Side-chain requirements of a nanobody directed at a DinB superfamily protein

A polar protein surface is a difficult thing to bind, because each amide or charged group buried by a partner gives up water and needs a well-placed replacement. The site considered here, on a DinB superfamily protein from Planctomycetota, posed this problem across a helical face and neighbouring loops, where polar side chains were interspersed with small nonpolar patches.

Target sequence: MPIESTPNHNIRPQGDSAADAFIAESRQTLDSAQQKIVHCLDQLTEDDLQWRPFPSANSLQMIVLHLCGNVRQWIMHGVGEQPDVRNRPQEFAEQPRLAKAVLLAQLSQTIADADAVLREFDIQRLTEARNVQGFDANLLSVIYDSVSHFVGHTHQIVYITRLRLGDAYRFAWVPEGIDRAQGGE

Starting nanobody (VHH) sequence: QVQLQESGGGLVQPGGSLRLSCAASGFTFDVYAMSWVRQAPGEGREWVSRINKYGDQTYYADSVKGRFTIARDNVKNTLYLLMDSLKSDDTAVYYCARLGYYYRGQGIPDYWGQGTQVTVSS

This is the structural model for those sequences.
């Protein structure tokens, strides 16, 4: 379907402040990154989620759990003022193998919870000071850094997925006329 | 493979009701927003309704607001459109669409179904 024939039913809010736009972009970026992760994992076997090129490398399972831990600490605790319950060292320790469905459910719940925090966020608080994970920052930086970190690992997952699948990797479809490098990722 | 299959269309009289269904398979349904789009004979495609991945935020074109209800069942991987108070202007092929790509801040359908015909005629 050509882009020009598609109705504009997902237009971001306009007339809002830069702060409103920042929150909307942050929510959209997490949502888009989740879709990329799911697109990758849907193509992989259960064994692929555990694969490590050498013993000290992170598996896809470790990376997904690390993303969940970061988002819960930075967004739910840092922004949403919920208790900090993160055990970051455990994200990188040897852990029982989790089924793909379990990992995807944890990711989905994490993103849903983060979205709820950001959706209800009072934009007047963006410059409030916060200490998260030992770093002094403001809430804008906390949101920006967590979202940027998420995107970085998302593309790490894409790359690992392409290493496992080679030419069998299925790129996401994009409308005609949109540029993409090696399938838009 | 991503598959979207619409059903539930048919011929109804003005003022009637229909429920459209869209069965989804080949992908993780509950991480995608979904949309209904329609195309009347000789016309371009017109957006009808959208629902977020959680099913708790819905949006409607002005032409159908108050008459149509979009819903989803994330257990059955099915999208619905309940159409009430149908008018002749609602006659169209109705398509289920997955919103899996963003361009300039707009969610863009990346997969479509084959469509189901709705005809409102006295």
């Amino acid at each position: 379907m050509p882009i020009e024939s598609t109705p504009n039913h997902n237009i971001r809010p306009q007339g809002d402040s830069a702060a409103d736009a920042f929150i909307a972009e942050s929510r959209q970026t997490l949502d888009s990154a989740q879709q990329k992760i799911v697109h990758c994992l849907d193509q992989l076997t259960e064994d692929d989620l555990q694969w490590r090129p050498f013993p000290s490398a992170n598996s896809l399972q470790m990376i997904v759990l690390h993303l969940c831990g970061n988002v819960r600490q930075w967004i739910m605790h840092g922004v949403g003022e919920q208790p900090d319950v993160r055990n970051r060292p455990q994200e990188f320790a040897e852990q029982p193998r989790l089924a793909k469905a379990v990992l995807l459910a944890q990711l989905s719940q994490t993103i849903a919870d983060a979205d709820a925090v950001l959706r209800e966020f009072d934009i007047q608080r963006l410059t409030e000071a916060r200490n998260v994970q030992g770093f002094d920052a403001n809430l804008l930086s906390v949101i920006y850094d967590s979202v940027s970190h998420f995107v970085g690992h998302t593309h790490q997952i894409v790359y690992i997925t392409r290493l496992r699948l080679g030419d069998a990797y299925r790129f996401a479809w994009v409308p005609e006329g949109i540029d993409r490098a090696q399938g838009g990722e | 493979q991503v598959q979207l299959q619409e059903s539930g269309g048919g011929l109804v009289q003005p003022g009637g009701s229909l429920r459209l269904s869209c069965a989804a398979s080949g992908f993780t349904f509950d991480v995608y927003a979904m949309s209904w789009v329609r195309q009347a004979p000789g016309e371009g495609r017109e957006w009808v309704s959208r629902i977020n991945k959680y099913g708790d935020q819905t949006y409607y074109a002005d032409s159908v607001k108050g008459r149509f209800t979009i819903a989803r069942d994330n257990v059955k991987n099915t999208l619905y459109l309940l159409m009430d108070s149908l008018k002749s202007d609602d006659t169209a092929v109705y398509y289920c669409a997955r919103l899996g790509y963003y361009y300039r801040g707009q969610g863009i359908p990346d997969y479509w179904g084959q469509g189901t015909q709705v005809t409102v005629s006295s």

All structures and binding effects described here were computed, and none was measured. Residues are numbered sequentially along each chain, not by an antibody scheme, and belong to the nanobody unless assigned to the target. Each variant was compared with its parent, the best design up to that point.

(1) Q106E placed a negative charge on a CDR3 residue that had rested against target N8. Computed binding was essentially unchanged, and the parent was kept. In a shifted pose, E106 lay against target N10, while Y101 gained a backbone hydrogen bond with target Q35 and Y102 exchanged target Q28 for P175. These gains and losses may have cancelled.

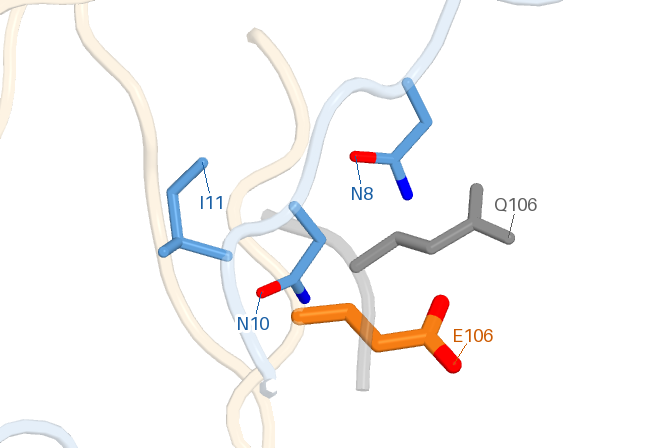
Q106E is shown with target N8, N10 and I11, with the old side chain in gray, the new in orange and target residues in blue. Throughout, dashed lines are the polar contacts of just the one model drawn; a bond that most other predictions lack is treated as absent in the text.

(2) L99V shortened a CDR3 side chain that had packed against target H9. The variant was inferior by the score and was set aside. Its pose could not be modelled reliably, so the idea that valine fell short of the histidine ring remained a conjecture.

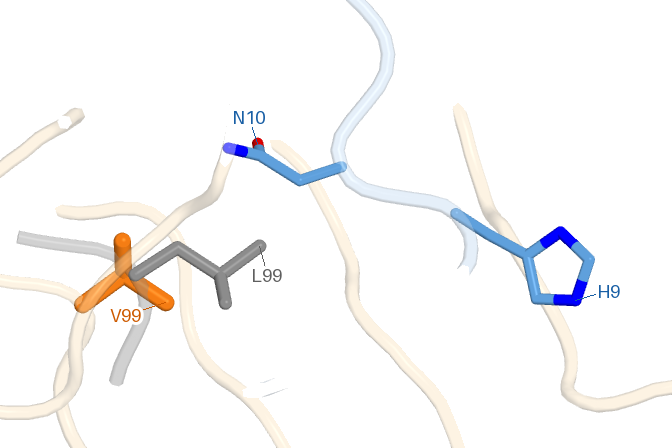
L99V is shown with target H9 and N10.

(3) Y32F+G105A+P109L altered CDR1 and CDR3 together. Y32 had leaned on target Q35, while G105 had grazed target N10, I11 and R12, and P109 target T6, H9 and W173. Computed binding went down, and the parent stood. With no dependable model of the complex, the loss could not be traced to any one mutation.

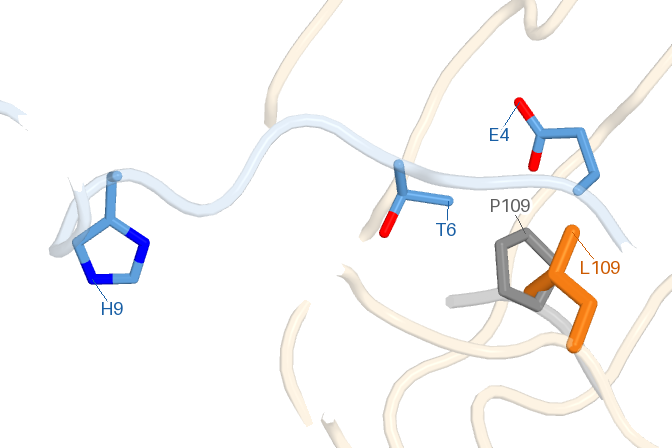
P109L is shown with target E4, T6 and H9.

(4) V31N introduced an amide in CDR1, where valine had packed against target Q34 and V38 and formed a backbone hydrogen bond with target Q35. The mutation was predicted to impair binding and was dropped. The new pose was uncertain, but a polar group would plausibly be a poor neighbour for the methyl groups of target V38.

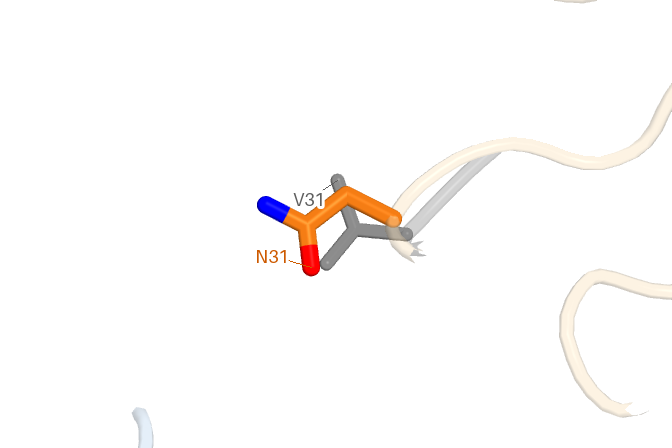
V31N is shown with the old binder laid onto the new pose and no target residue near enough to draw.

(5) T28D+V31Y+G100V enlarged the same valine and replaced both T28, which had hydrogen-bonded to target D42, and G100, which had brushed target Q35. This combination was inferior by the score and was not retained. No trustworthy pose emerged. Repulsion between D28 and target D42 was one possible cause, and crowding by the larger side chains another.

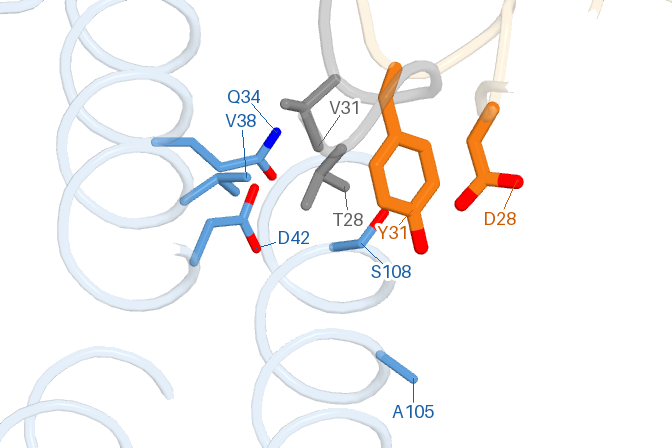
V31Y and T28D are shown with target Q34, V38, D42, A105 and S108.

(6) Q106N kept the amide that had met target N8 but shortened its reach. The variant was level with the parent, which remained in place. N106 held no persistent contact, and as the pose moved, Y101 gained a backbone hydrogen bond with target Q35 and Y102 left target Q28. Together with Q106E, this suggested that side chain 106 contributed little.

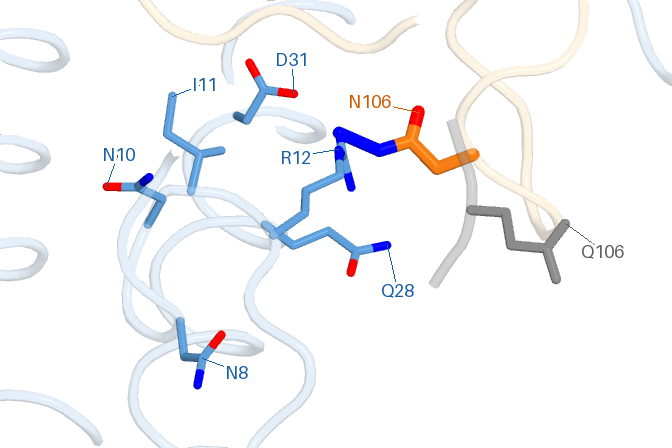
Q106N is shown with target N8, N10, I11, R12, Q28 and D31.

(7) G107Q added a side chain where a CDR3 glycine had only skimmed target H9 and N10. Computed binding went up sharply, and this variant became the parent. Q107 made a backbone hydrogen bond with target T6 and a hydrogen bond to target D31. Y101 now packed against target S32, and Y102 met target D31 and formed a backbone hydrogen bond with target S32, although V31 lost its bond to target Q35. Glutamine, long and able to donate hydrogen bonds to a carboxylate, probably helped by linking the target's N-terminal loop to its helix.

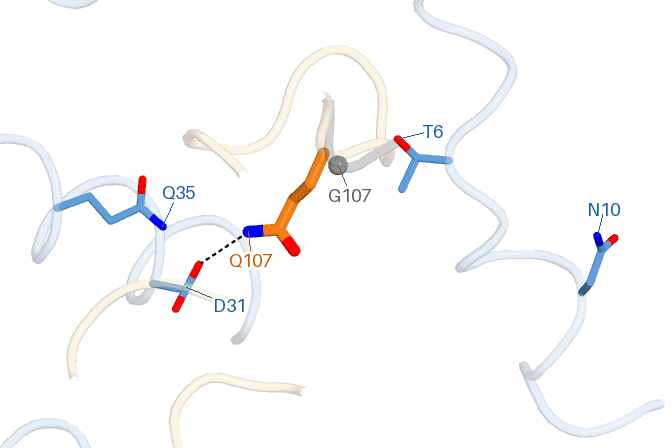
G107Q is shown with target T6, N10, D31 and Q35.

(8) Y103H put a smaller ring at a CDR3 position in marginal contact with target V174. Predicted binding stayed about the same, and the mutation was not adopted. H103 found no lasting partner, while framework W112 replaced I108 against target I3. The tyrosine had apparently been doing little in this parent.

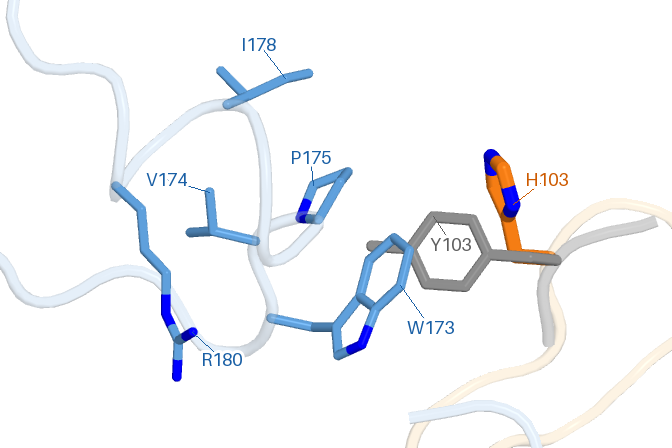
Y103H is shown with target W173, V174, P175, I178 and R180.

(9) Y54F+Y101N+Y103R replaced three tyrosines. Y54 in CDR2 had rested on target A112, Y101 had lain across target S32, Q35 and K36, and Y103 had grazed target V174. The variant was far inferior by the score and was discarded. F54 kept its contact, N101 moved to target W173, R103 had no stable partner, and Y102 lost its backbone bond with target S32. New hydrogen bonds from V31 and Y102 did not compensate. Removing the Y101 ring from the helix was a plausible cause, though it was not isolated.

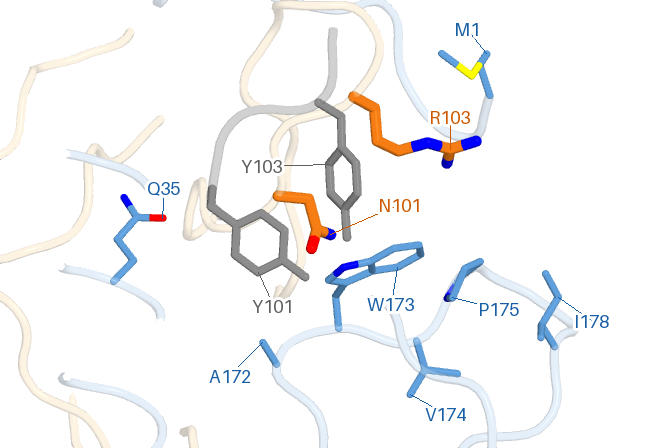
Y101N and Y103R are shown with target M1, Q35, A172, W173, V174, P175 and I178.

(10) D56R reversed the charge of a CDR2 residue that had formed a salt bridge with target R119. Computed binding fell, so aspartate was kept. R56 sat close to that same arginine, and I108 lost contact with target I3. The replacement of attraction by repulsion was the likely explanation.

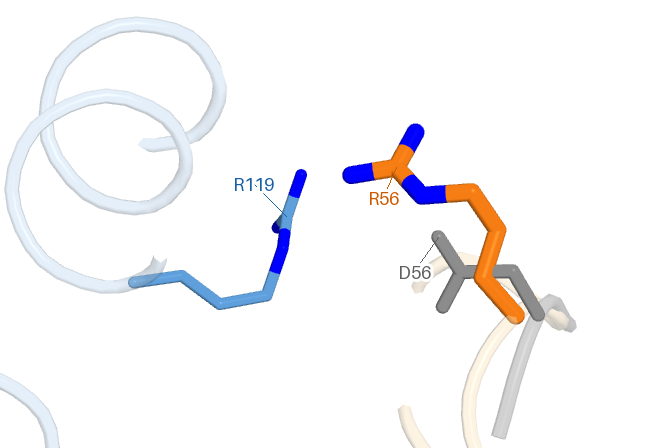
D56R is shown with target R119.

(11) G100A+Y103R+G105R remodelled CDR3. G100 and Y103 had lightly touched target Q35 and V174, respectively, and G105 had made a backbone hydrogen bond with target N8. The set was predicted to improve binding and was carried forward whole. In an altered pose, the backbone bond of R105 went to target Q28, while A100 remained peripheral and R103 unengaged. Y101 left target K36 but gained packing on target Q28 and a hydrogen bond to target D31, both of which Y102 vacated. V31 regained its bond to target Q35. The benefit may have come from reseating the loop, with no single mutation clearly responsible.

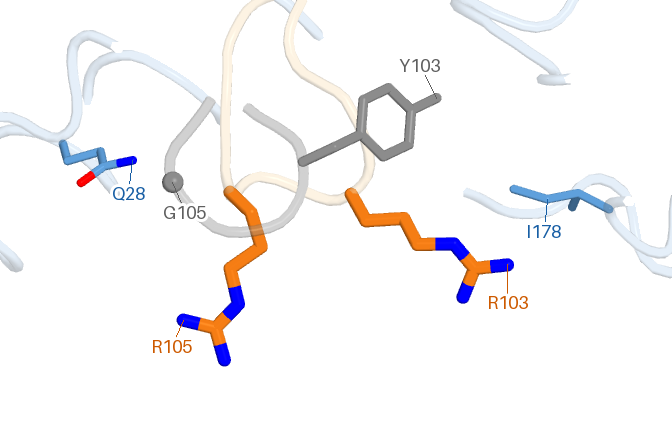
G105R and Y103R are shown with target Q28 and I178, with the old binder laid onto the new pose.

(12) Y102N substituted a small amide for a CDR3 ring that by then lay against target W173 and P175. The variant was superior by the score and became the parent. N102 still touched target W173, R103 joined it there, and R105 gained a hydrogen bond to target T29, although R104 lost a backbone bond with target Q28. The smaller residue may have given its neighbours room to settle.

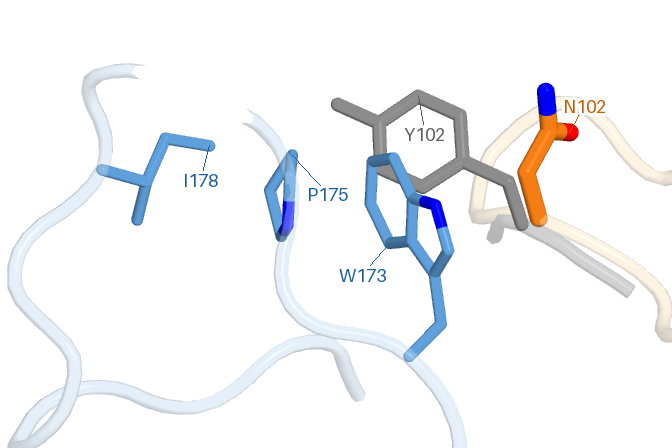
Y102N is shown with target W173, P175 and I178.

(13) F27Y+R50S+Y101N involved all three CDRs. F27 had been at the edge of target D42, and R50 at the edge of target H9 and N10. Y101 had covered target Q28, D31, S32 and Q35, with hydrogen bonds to D31 and Q35 of that helix. Computed binding went down, and the parent was retained. Y27 and S50 remained marginal. N101 hydrogen-bonded to the same helical residues but packed only against target S32, and N102 lost target W173. As in variant 9, the ring may have been missed, although the accompanying mutations could also have contributed.

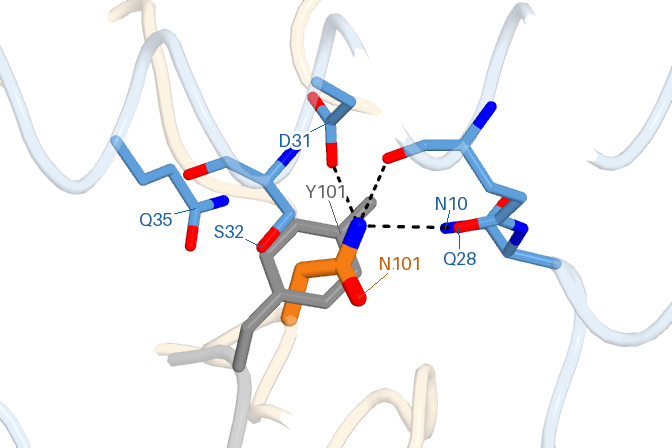
Y101N is shown with target N10, Q28, D31, S32 and Q35.

(14) V31L+R50N+Q107Y changed the valine seated at target Q34, Q35 and V38, the arginine skirting target H9 and N10, and the glutamine now hydrogen-bonded to target N10. It was predicted to impair binding severely and was rejected. The pose shifted, leaving L31 with only target V38, N50 with no regular partner and Y107 with glancing contacts. T28 lost its hold on target V38 and D42, although Y54 reached target D115 and D56 paired with target R119. Added bulk at position 31 or 107 may have displaced the binder.

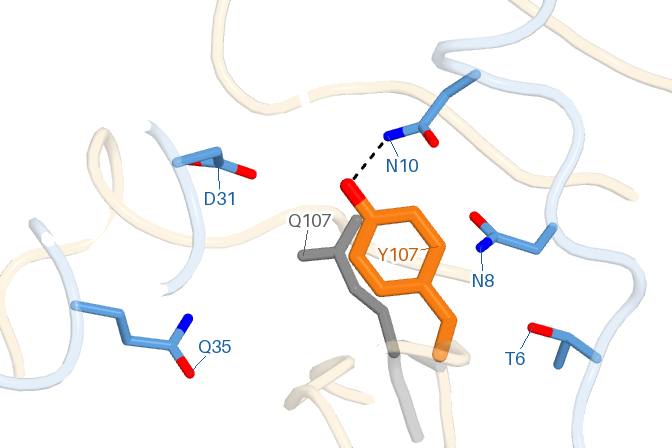
Q107Y is shown with target T6, N8, N10, D31 and Q35.

(15) V31F alone put an aromatic ring in place of the valine at target Q34, Q35 and V38. Computed binding dropped steeply, and valine was kept. F31 packed against target Q34 and V38 and extended to target L104, L107 and S108, but its backbone bond with target Q35 was absent, as was the hydrogen bond from K53 to target Q34. The wider nonpolar contact apparently came at the expense of nearby polar geometry.

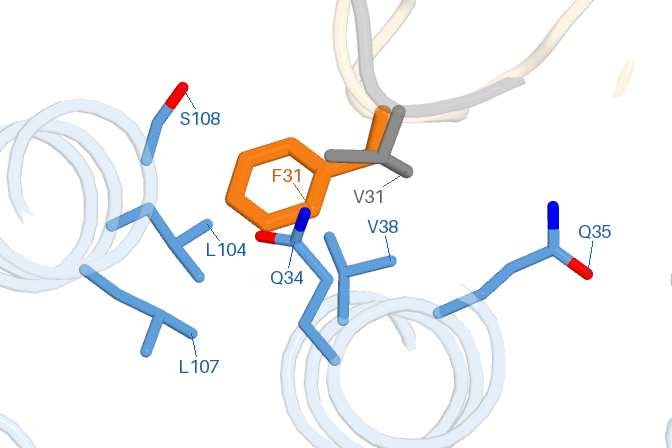
V31F is shown with target Q34, Q35, V38, L104, L107 and S108.

The best design overall was variant 12, carrying G100A+Y102N+Y103R+G105R+G107Q. It was far superior to the start by the score, and its interface was predicted with moderate confidence.

Final sequence: QVQLQESGGGLVQPGGSLRLSCAASGFTFDVYAMSWVRQAPGEGREWVSRINKYGDQTYYADSVKGRFTIARDNVKNTLYLLMDSLKSDDTAVYYCARLAYNRRRQQIPDYWGQGTQVTVSS

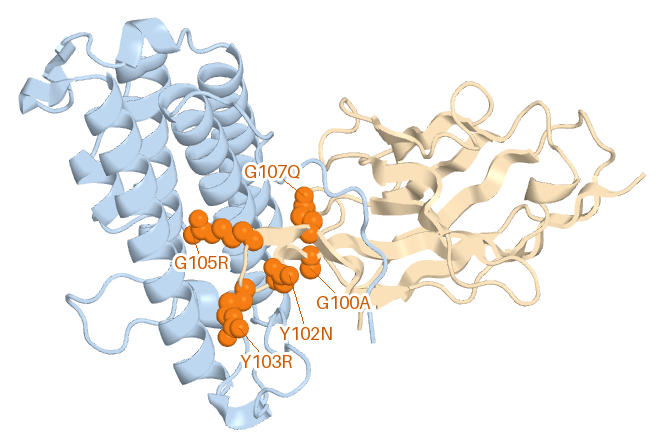
The final complex is shown with the target in pale blue, the binder in pale orange and the side chains that differ from the start as orange spheres.

Taken together, the predictions favored a compact CDR1, with T28 hydrogen-bonded to target D42 and a small nonpolar valine at 31 against target Q34 and V38. In CDR2, the preferred model paired K53 with target D31 and rested Y54 on target A112. In CDR3, the predictions favored glutamine at 107, the clearest single gain, and a small amide at 102 beside target W173. They also supported keeping leucine at 99 and, on evidence from combined mutations only, tyrosine at 101 across the helix and the set of A100, R103 and R105. Position 106 tolerated both polar substitutions tried. The changes to avoid were a bulky or polar residue at 31, a positive charge at 56 facing target R119, and extra contact gained at the cost of established hydrogen bonds.